# Tuning a minibinder against a Spy/CpxP chaperone

The starting design was an 80-residue helical minibinder, set against a Spy/CpxP family protein refolding chaperone from Rivihabitans pingtungensis. All structures and binding outcomes described here were computed, and none was measured.

Target sequence: MGHHAMMDPAKVDARLDKLKTDLKLTSAQQGAWQRYAGFVREQAKQHREQFDKMREQTPPAHAPERLERMSEHMQLRMKSLEAMKEETRRFYDGLSESQKATFDQAMPQPRQGKRG

Starting design: SLEEQMRKILKELKEFLAYQEDLEEMKAMFRYFLRTIKGAFPNDPRLQKIIDDTFKELDKATSLDEVYDIFLKFERRVNQ

Here is the predicted structure of the unmutated complex.
């Protein structure tokens, strides 16, 4: 599943506000929403900060260390993606069937490419 | 080996790029990867050309889907 946290933080707020409106959440679901939405906003902020820092890093002088640093960045990114999948599942499992359908329509599918 | 490390990173990058929703961050992560492997394999002229061609394509890309297609082309050329 695609994730709103992988977009510009300013666009994240608008997307979350629309999703909240479309889901028509009950009072009992508001806490789960605040946890989910807070997590998405924090991830988008961290993603932007990581992006800025990555652009300013001096690469290591030697090939194995360059690949190791890239591997470390990718492990952090993959951990973040897995955390997002987990938080999304937790929120999703508390939704009614009609709310799940609304959520599914709001989330982009991961890309597969035009030739694949 | 360096090649094995590169291929592991390539798999992880593919999954990350499939979920990315910010064009500038998608391009930046792919460029970071390309710079990393360009520096790691200085004596592989075929790979160097593939990387340089890919940078040129990325500079022109204006959509998330276009960037992902450029990545898939890169992946195919590397695997030939």
């Amino acid at each position: 599943m695609g994730h709103h946290a992988m977009m510009d933080p300013a666009k994240v707020d608008a997307r979350l506000d629309k999703l909240k409106t479309d889901l028509k959440l009950t009072s009992a679901q508001q806490g789960a929403w605040q946890r989910y939405a807070g997590f998405v906003r924090e991830q988008a902020k961290q993603h932007r900060e990581q992006f800025d820092k990555m652009r300013e890093q001096t690469p290591p002088a030697h090939a194995p260390e360059r690949l190791e640093r890239m591997s470390e960045h990718m492990q952090l990114r993959m951990k973040s993606l897995e955390a997002m999948k987990e938080e999304t599942r937790r929120f999703y499992d508390g939704l009614s069937e009609s709310q799940k359908a609304t959520f599914d329509q709001a989330m982009p599918q991961p890309r597969q490419g035009k030739r694949g | 080996s360096l090649e094995e490390q590169m291929r592991k990173i390539l798999k992880e990058l593919k999954e990350f790029l499939a979920y990315q929703e910010d064009l500038e961050e998608m391009k930046a992560m792919f460029r970071y990867f390309l710079r990393t492997i360009k520096g790691a394999f200085p004596n592989d002229p075929r790979l160097q050309k593939i990387i340089d061609d890919t940078f040129k394509e990325l500079d022109k890309a204006t959509s998330l889907d276009e960037v992902y297609d450029i990545f898939l082309k890169f992946e195919r050329r590397v695997n030939q």

The binder's first two helices lay across a greasy surface formed by the target's Phe51, Met54, Leu67, Met70, Met74 and Met78. The loop between them met target Met6 and Met7, while the end of helix 1 and part of helix 4 held the target's tail around Arg111. Each candidate was built from, and compared with, the working design, meaning the best one so far.

## Candidate 1

Tyr32→Leu, in helix 2, scored level with the starting design and was not kept. Leucine still touched target Met54 and Met70 but no longer reached His73, suggesting that hydrophobic contact mattered more here than the ring itself.

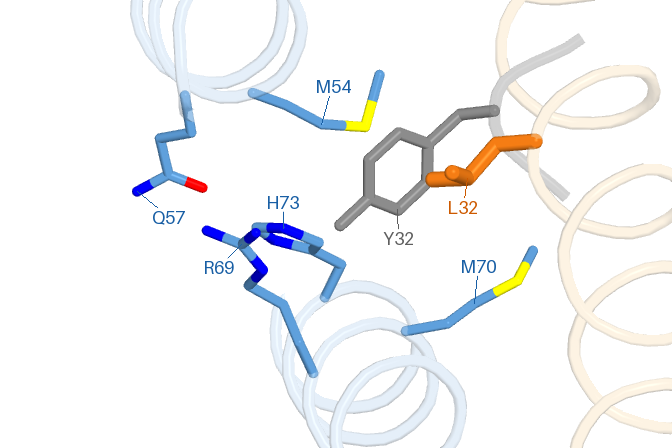
Tyr32→Leu beside target Met54, Met70 and His73, with the old side chain gray, the new one orange and target residues blue. Each close-up shows one of several predicted models, with close polar atoms joined by dashes; the discussion ignores those that don't recur across predictions.

## Candidate 2

Leu17→Ala, Gln20→Phe and Glu21→Leu, around the first loop, were predicted to impair binding severely. Glu21 had paired its backbone with target Met6 and formed a salt bridge with Arg111. The binder moved, Leu21 ended up by target Val40, and positions 17, 18 and 20 lost backbone hydrogen bonds to target Arg111. Losing these polar anchors probably hurt, though no single mutation could be blamed.

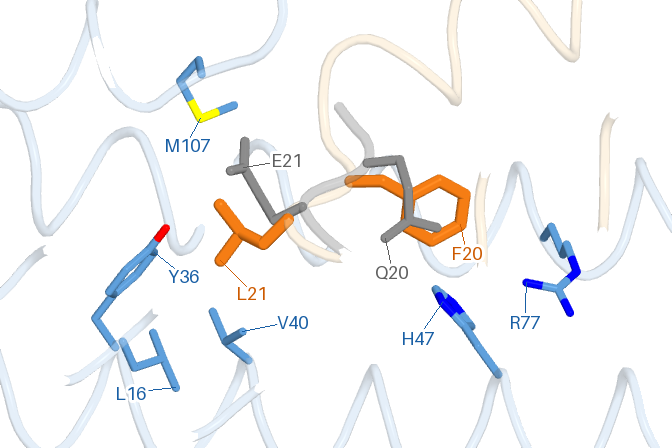
Glu21→Leu and Gln20→Phe near target Val40, Arg77 and Met107, with the old binder overlaid on the new pose.

## Candidate 3

With Glu12→Phe, Glu21→Trp, Glu24→His and Thr36→Phe, the design scored far below the working one. No reliable binding arrangement emerged, so there were no new contacts to interpret. Glu12 had rested against target Met74 and Met78, Glu21 against Met6 and Met7, and Thr36 against Leu67 and Met70. Large rings may have crowded these occupied sites.

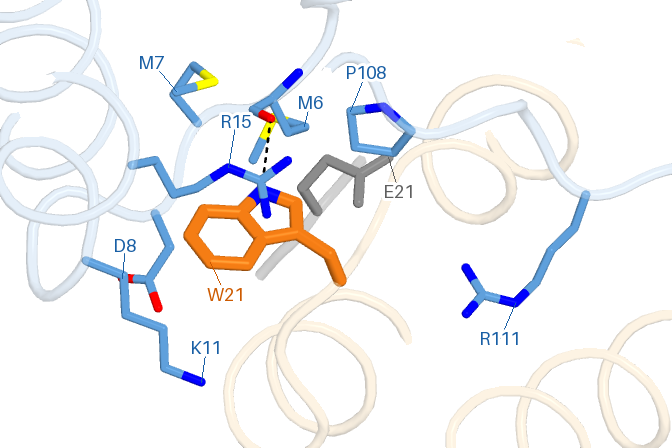
Glu21→Trp with target Met6, Met7, Pro108 and Arg111.

## Candidate 4

Leu2→Asp left predicted binding essentially unchanged and was set aside. Aspartate gave up target Pro64 but stayed against Leu67. The tip of helix 1 is at the interface's edge, where a charge can probably remain in water.

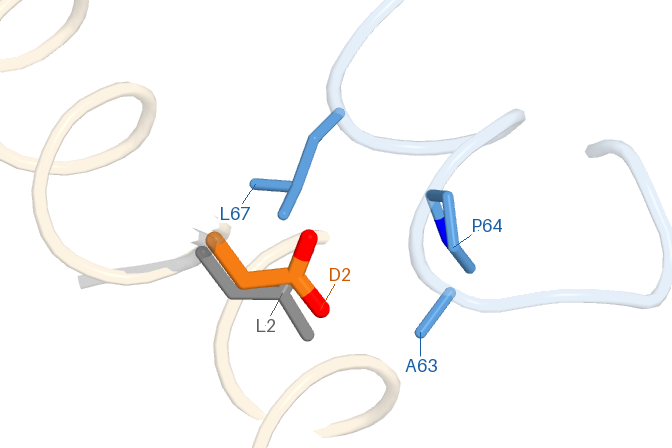
Leu2→Asp next to target Ala63, Pro64 and Leu67.

## Candidate 5

Ala18→Gln, Ala40→Phe and Leu72→His together scored about the same as the working design. Gln18 preserved the backbone pairing with target Arg111, which needs no particular side chain. Phe40 traded target Leu67 for Ala63, and His72 traded Gly113 for Lys114. Helix 1 gained hydrogen bonds but shed nonpolar contacts, and nothing was carried forward.

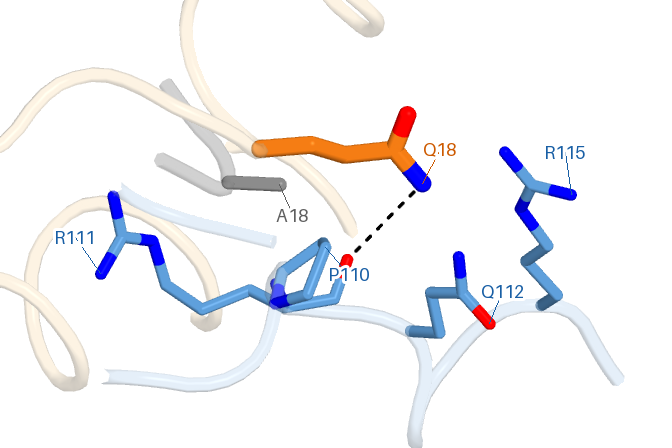
Ala18→Gln alongside target Pro110, Arg111, Gln112 and Arg115.

## Candidate 6

Glu25→Tyr, early in helix 2, was predicted to improve binding. Glutamate had touched target Phe51, hydrogen-bonded to His47 and formed a salt bridge with Arg48. Tyrosine lay against both Arg48 and Phe51, with hydrogen bonds to Arg48 and Asp52. A broad ring with a polar tip apparently suited this mixed surface better than an acid, since exposed salt bridges must compete with water. This became the working design.

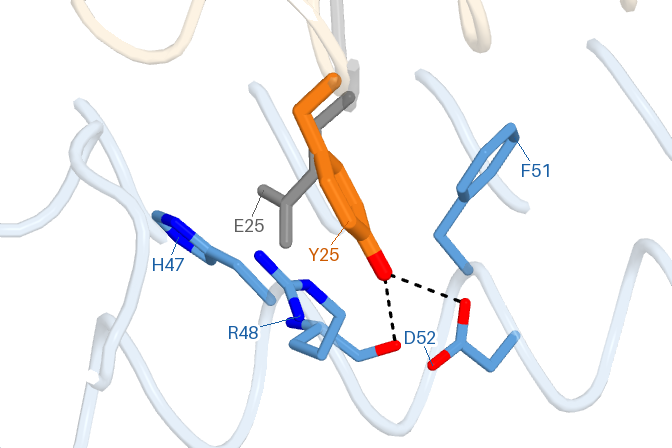
Glu25→Tyr among target His47, Arg48, Phe51 and Asp52.

## Candidate 7

In helix 4, Tyr68→Phe made no appreciable difference to predicted binding and was not adopted. Both rings lay along target Arg111, Gln112 and Gly113, so the hydroxyl appeared dispensable.

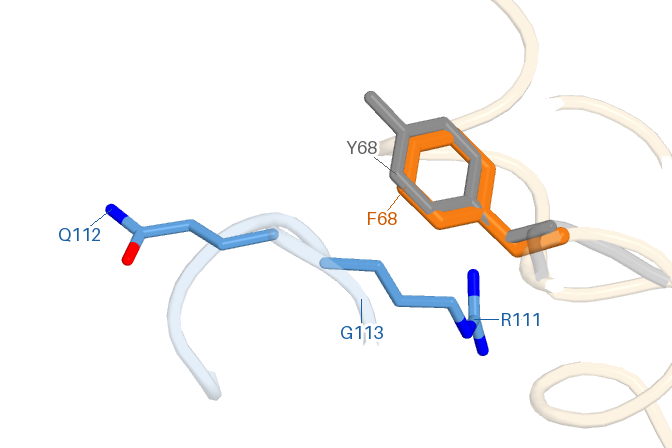
Tyr68→Phe against target Arg111, Gln112 and Gly113.

## Candidate 8

Tyr19→Asn, at the end of helix 1, scored below the working design. Tyrosine had bridged target Met1, His3, Leu81, Lys85 and Pro110, whereas the short, polar asparagine reached only Pro110. Binder Glu21 also lost its backbone bond to target Met6. The ring probably helped gather these distant parts of the target chain.

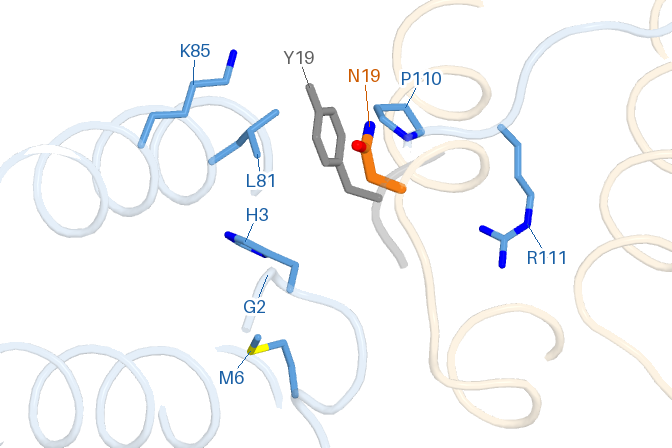
Tyr19→Asn amid target His3, Leu81, Lys85 and Pro110.

## Candidate 9

Phe16→Leu, Tyr19→Arg, Gln20→Asn and Met29→Gln were predicted to impair binding sharply. The binder settled differently, and positions 16 and 20 both let go of target Met6. Arg19 formed a salt bridge with target Glu82 and kept Leu81 but lost Pro110. Gln29 hydrogen-bonded to target His73 while leaving Phe51. The new polar bonds seemingly could not repay the lost nonpolar contact.

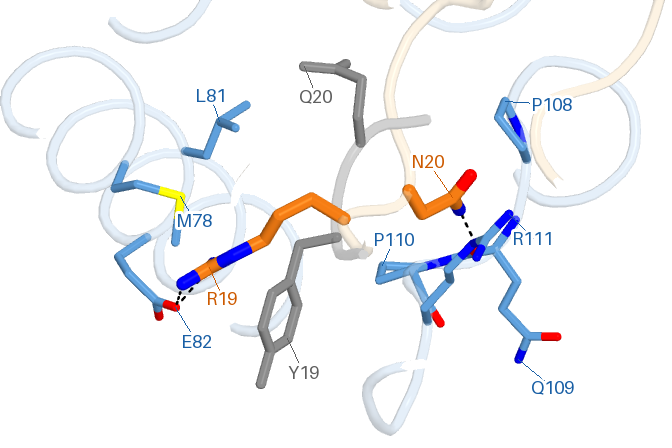
Tyr19→Arg and Gln20→Asn near target Leu81, Glu82, Gln109 and Pro110, with the old binder superimposed on the new pose.

## Candidate 10

The combination of Tyr19→His, Ala28→Phe and Met29→Tyr scored above the working design and replaced it. Alanine had touched only target Phe51, but Phe28 extended to Met54 and Arg55. Tyr29 left target His73, covered Phe51, Met54 and Arg77, and hydrogen-bonded to His47. His19 reached less far than tyrosine, yet held both target Leu81 and Pro110, unlike asparagine or arginine. Fuller coverage by helix 2 was a plausible source of the gain, although no mutation was tested alone.

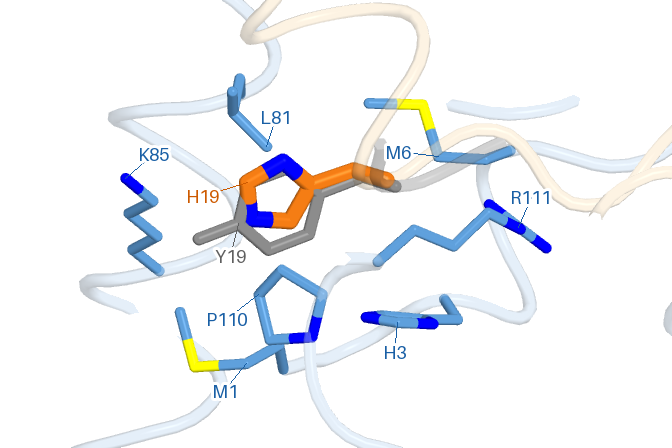
Tyr19→His with target Met6, Leu81, Lys85 and Pro110.

## Candidate 11

Ile9→Met, Gln20→Glu, Glu24→Tyr and Tyr29→Phe scored far below the new working design. Tyr24 could not keep glutamate's salt bridge with target Arg48. Phe29, lacking a hydroxyl, left target His47 for Met70, His73 and Met74 as the binder repositioned. Met9 added target Met74 and Glu20 paired with Arg77, but binder Glu12 came away from target Met74 and Met78. The cause could not be narrowed to one mutation.

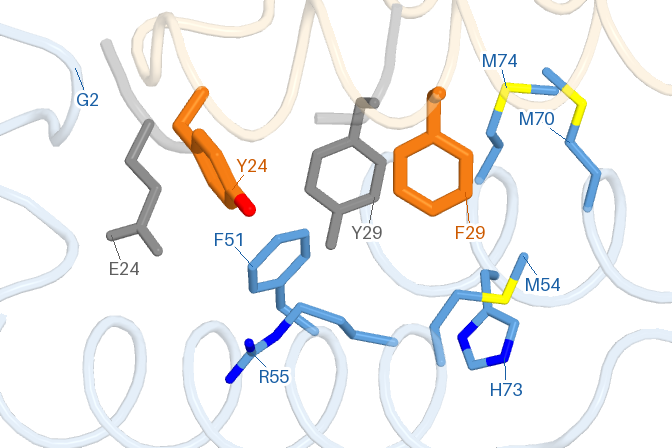
Tyr29→Phe and Glu24→Tyr near target Phe51, Met54, Met70 and His73.

## Candidate 12

Leu2→Lys, Ala18→Tyr, Phe28→Lys and Leu64→Gln were predicted to impair binding heavily. Lys28 lost the ring's contacts with target Phe51 and Met54 and put a positive charge beside Arg55, making it a likely contributor. Lys2 lost target Pro64 and Gln64 only grazed Arg111, while Tyr18 added contact with Pro110.

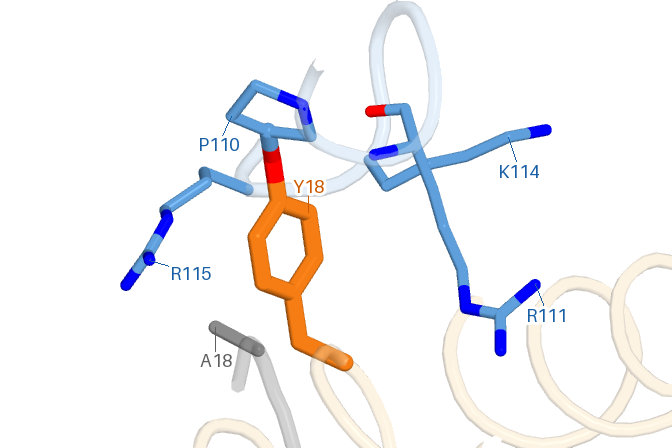
Ala18→Tyr beside target Pro110, Arg111, Lys114 and Arg115.

## Candidate 13

Gln5→Lys, Glu12→Arg, Ala18→Glu and Tyr29→Leu scored on a par with the working design, which stayed in place. Lys5 leaned on target Leu67, Arg12 swapped Met74 and Met78 for a hydrogen bond to Ser71, and Glu18 kept the backbone pairing with Arg111. Leu29 left target His47 for Met70 and Met74. Tyrosine's hydrogen bond was therefore not essential in this combination, and its loss alone was unlikely to explain candidate 11.

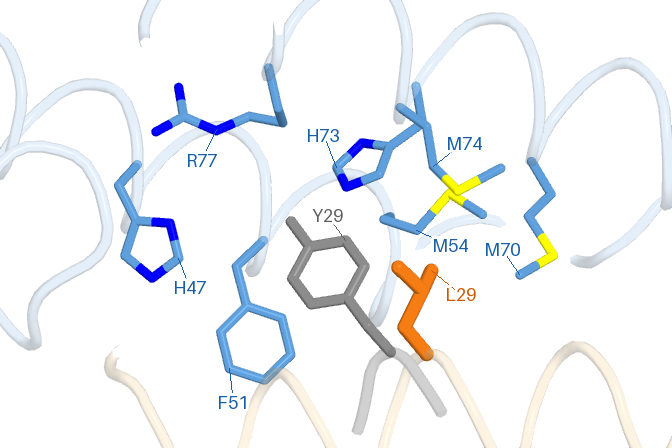
Tyr29→Leu among target His47, Met54, Met70 and Met74.

## Candidate 14

Predicted binding held steady with Leu72→Ile, which was not retained. Both of these helix 4 side chains merely brushed the target's tail near Gly113, so their shape had little to act on.

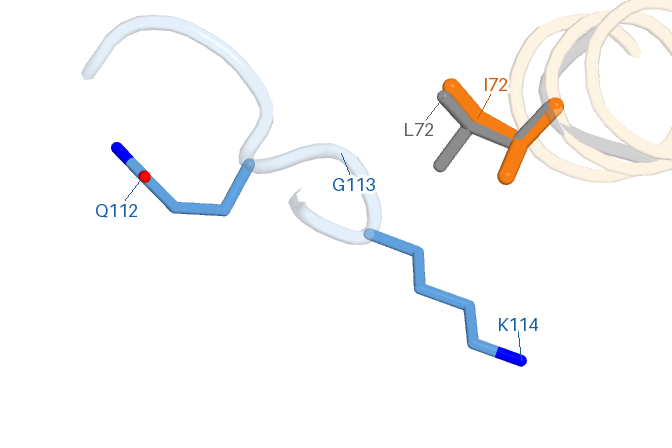
Leu72→Ile near target Gln112, Gly113 and Lys114.

## Candidate 15

Gln5→Leu, Phe28→Tyr, Phe33→Gln and Asp69→Ala scored below the working design. Tyr28 kept phenylalanine's partners, and positions 5 and 69 had little target contact before or after. Gln33, however, lost the ring's hold on target Met70, and so did binder Ile9 as the binding position changed. A polar amide was probably a poor match for that methionine, though it was not tested separately.

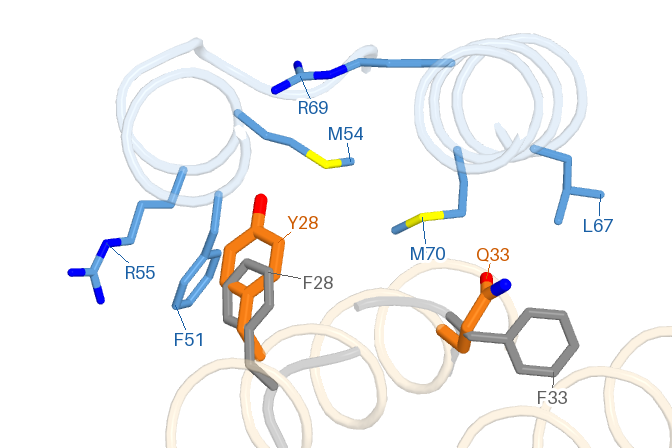
Phe28→Tyr and Phe33→Gln with target Phe51, Met54, Arg55 and Met70.

## Candidate 16

Arg76→Met, in helix 4, was neutral for predicted binding and was dropped. Neither residue made lasting contact with the target.

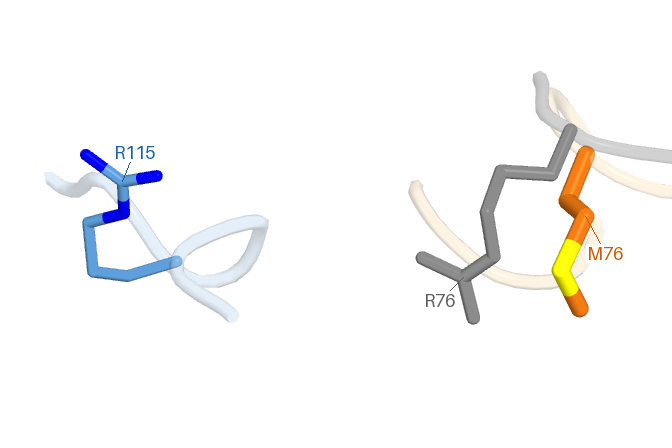
Arg76→Met with target Arg115.

## Candidate 17

Leu17→Phe scored much like the working design and did not replace it. This helix 1 position hydrogen-bonded to target Arg111 through its backbone, and that bond survived the larger side chain.

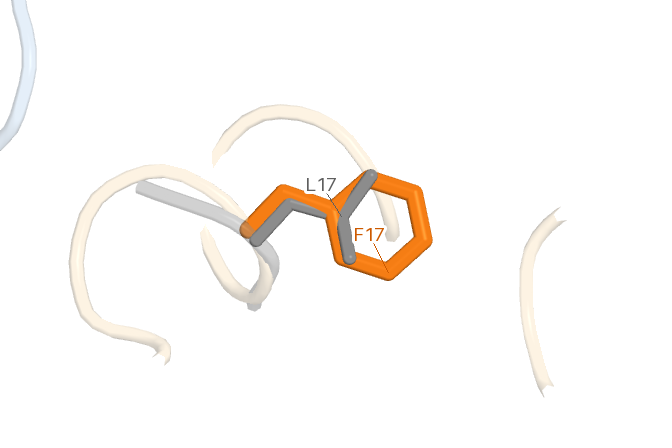
Leu17→Phe, with no target residue near enough to draw.

## Candidate 18

Leu2→Met, Glu15→Thr, Glu21→Gln and Tyr68→Phe were predicted to improve binding, and all were carried forward. Thr15 stayed against target Met78 and removed an acid from beside Glu82, at the cost of the Leu81 contact and Lys85 salt bridge. Gln21 gave up the salt bridge with target Arg111, but kept Met6 and Met7 and added Pro108. Met2 had leucine's partners, and Phe68 had been neutral when tried alone. Relief of charge repulsion and a closer loop fit were plausible explanations, neither established separately.

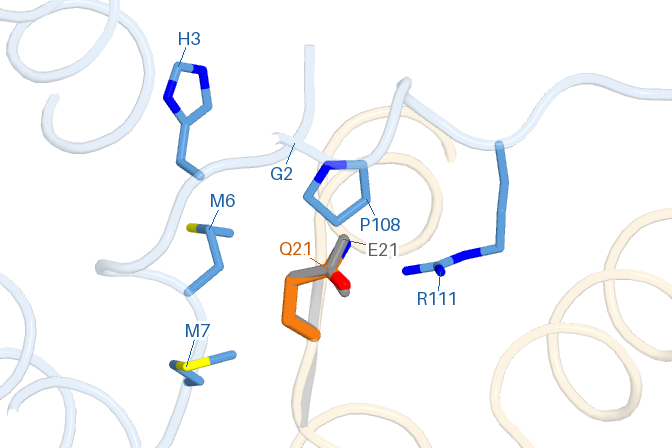
Glu21→Gln among target Met6, Met7, Pro108 and Arg111.

## Candidate 19

With Gln5→Tyr, Gly39→Trp and Leu72→Arg, the design scored below the working one and was discarded. Tyr5 added target Pro64, and Trp39 spread over Ala61, His62, Ala63 and Arg66, while Arg72 lost Gly113. Meanwhile, binder Ile9 lost target Met70 and Ser71, and binder Glu12 lost Met74. Extra bulk at the rim may have pried helix 1 from the central methionines.

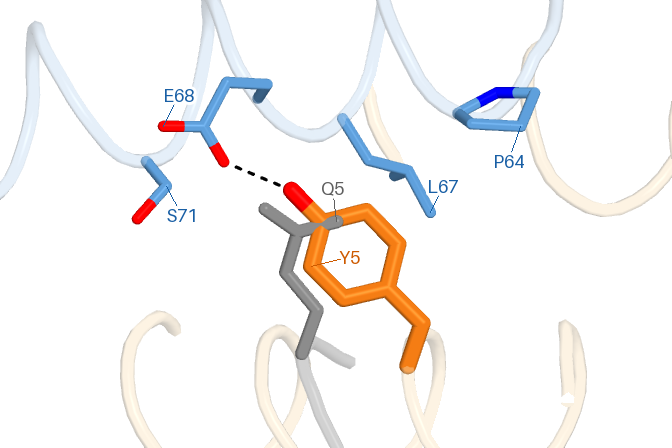
Gln5→Tyr by target Pro64, Leu67, Glu68 and Ser71.

## What this target wants

Candidate 18 was the best overall, scoring far above the start with a confidently predicted interface. It carried Leu2→Met, Glu15→Thr, Tyr19→His, Glu21→Gln, Glu25→Tyr, Ala28→Phe, Met29→Tyr and Tyr68→Phe.

Final design: SMEEQMRKILKELKTFLAHQQDLEYMKFYFRYFLRTIKGAFPNDPRLQKIIDDTFKELDKATSLDEVFDIFLKFERRVNQ

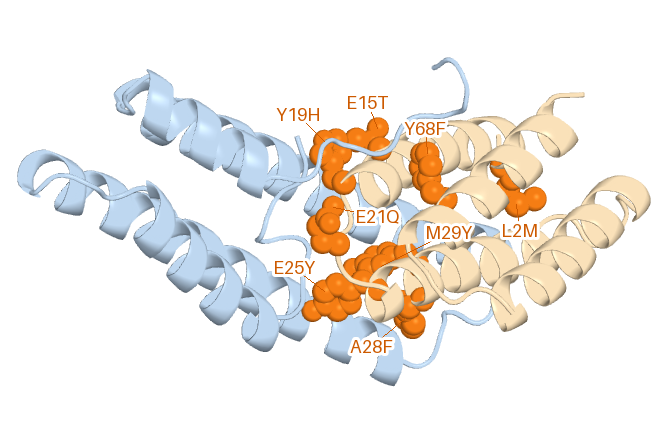
The final complex, with the target pale blue, the binder pale orange and side chains that differ from the start as orange spheres.

The predictions favored aromatic coverage of the target's His47–Arg55 stretch. Binder Tyr25 had the clearest support, and Phe28 and Tyr29 helped as part of a group, although leucine at 29 was tolerated in one combination. Binder Glu24 complemented target Arg48 and Arg55. Binder Ile9, Leu13, Phe16, Tyr32 and Phe33 supplied the hydrophobic surface facing the target's methionines.

Near the binder's first loop, the predictions favored a ring at 19 touching both target Leu81 and Pro110, a neutral residue at 15, and glutamine at 21, the last two as part of a combined change. The best design also preserved backbone hydrogen bonds to target Met6 and Arg111. Binder positions 2, 17, 68, 72 and 76 each accepted a substitution with little effect.

The predictions argued against a short polar side chain at binder position 19. With less certainty, because the mutations came in groups, they also disfavored a positive charge at 28, a polar residue at 33, greasy replacements at 20 and 21, and bulk at the rim that costs contact at the center.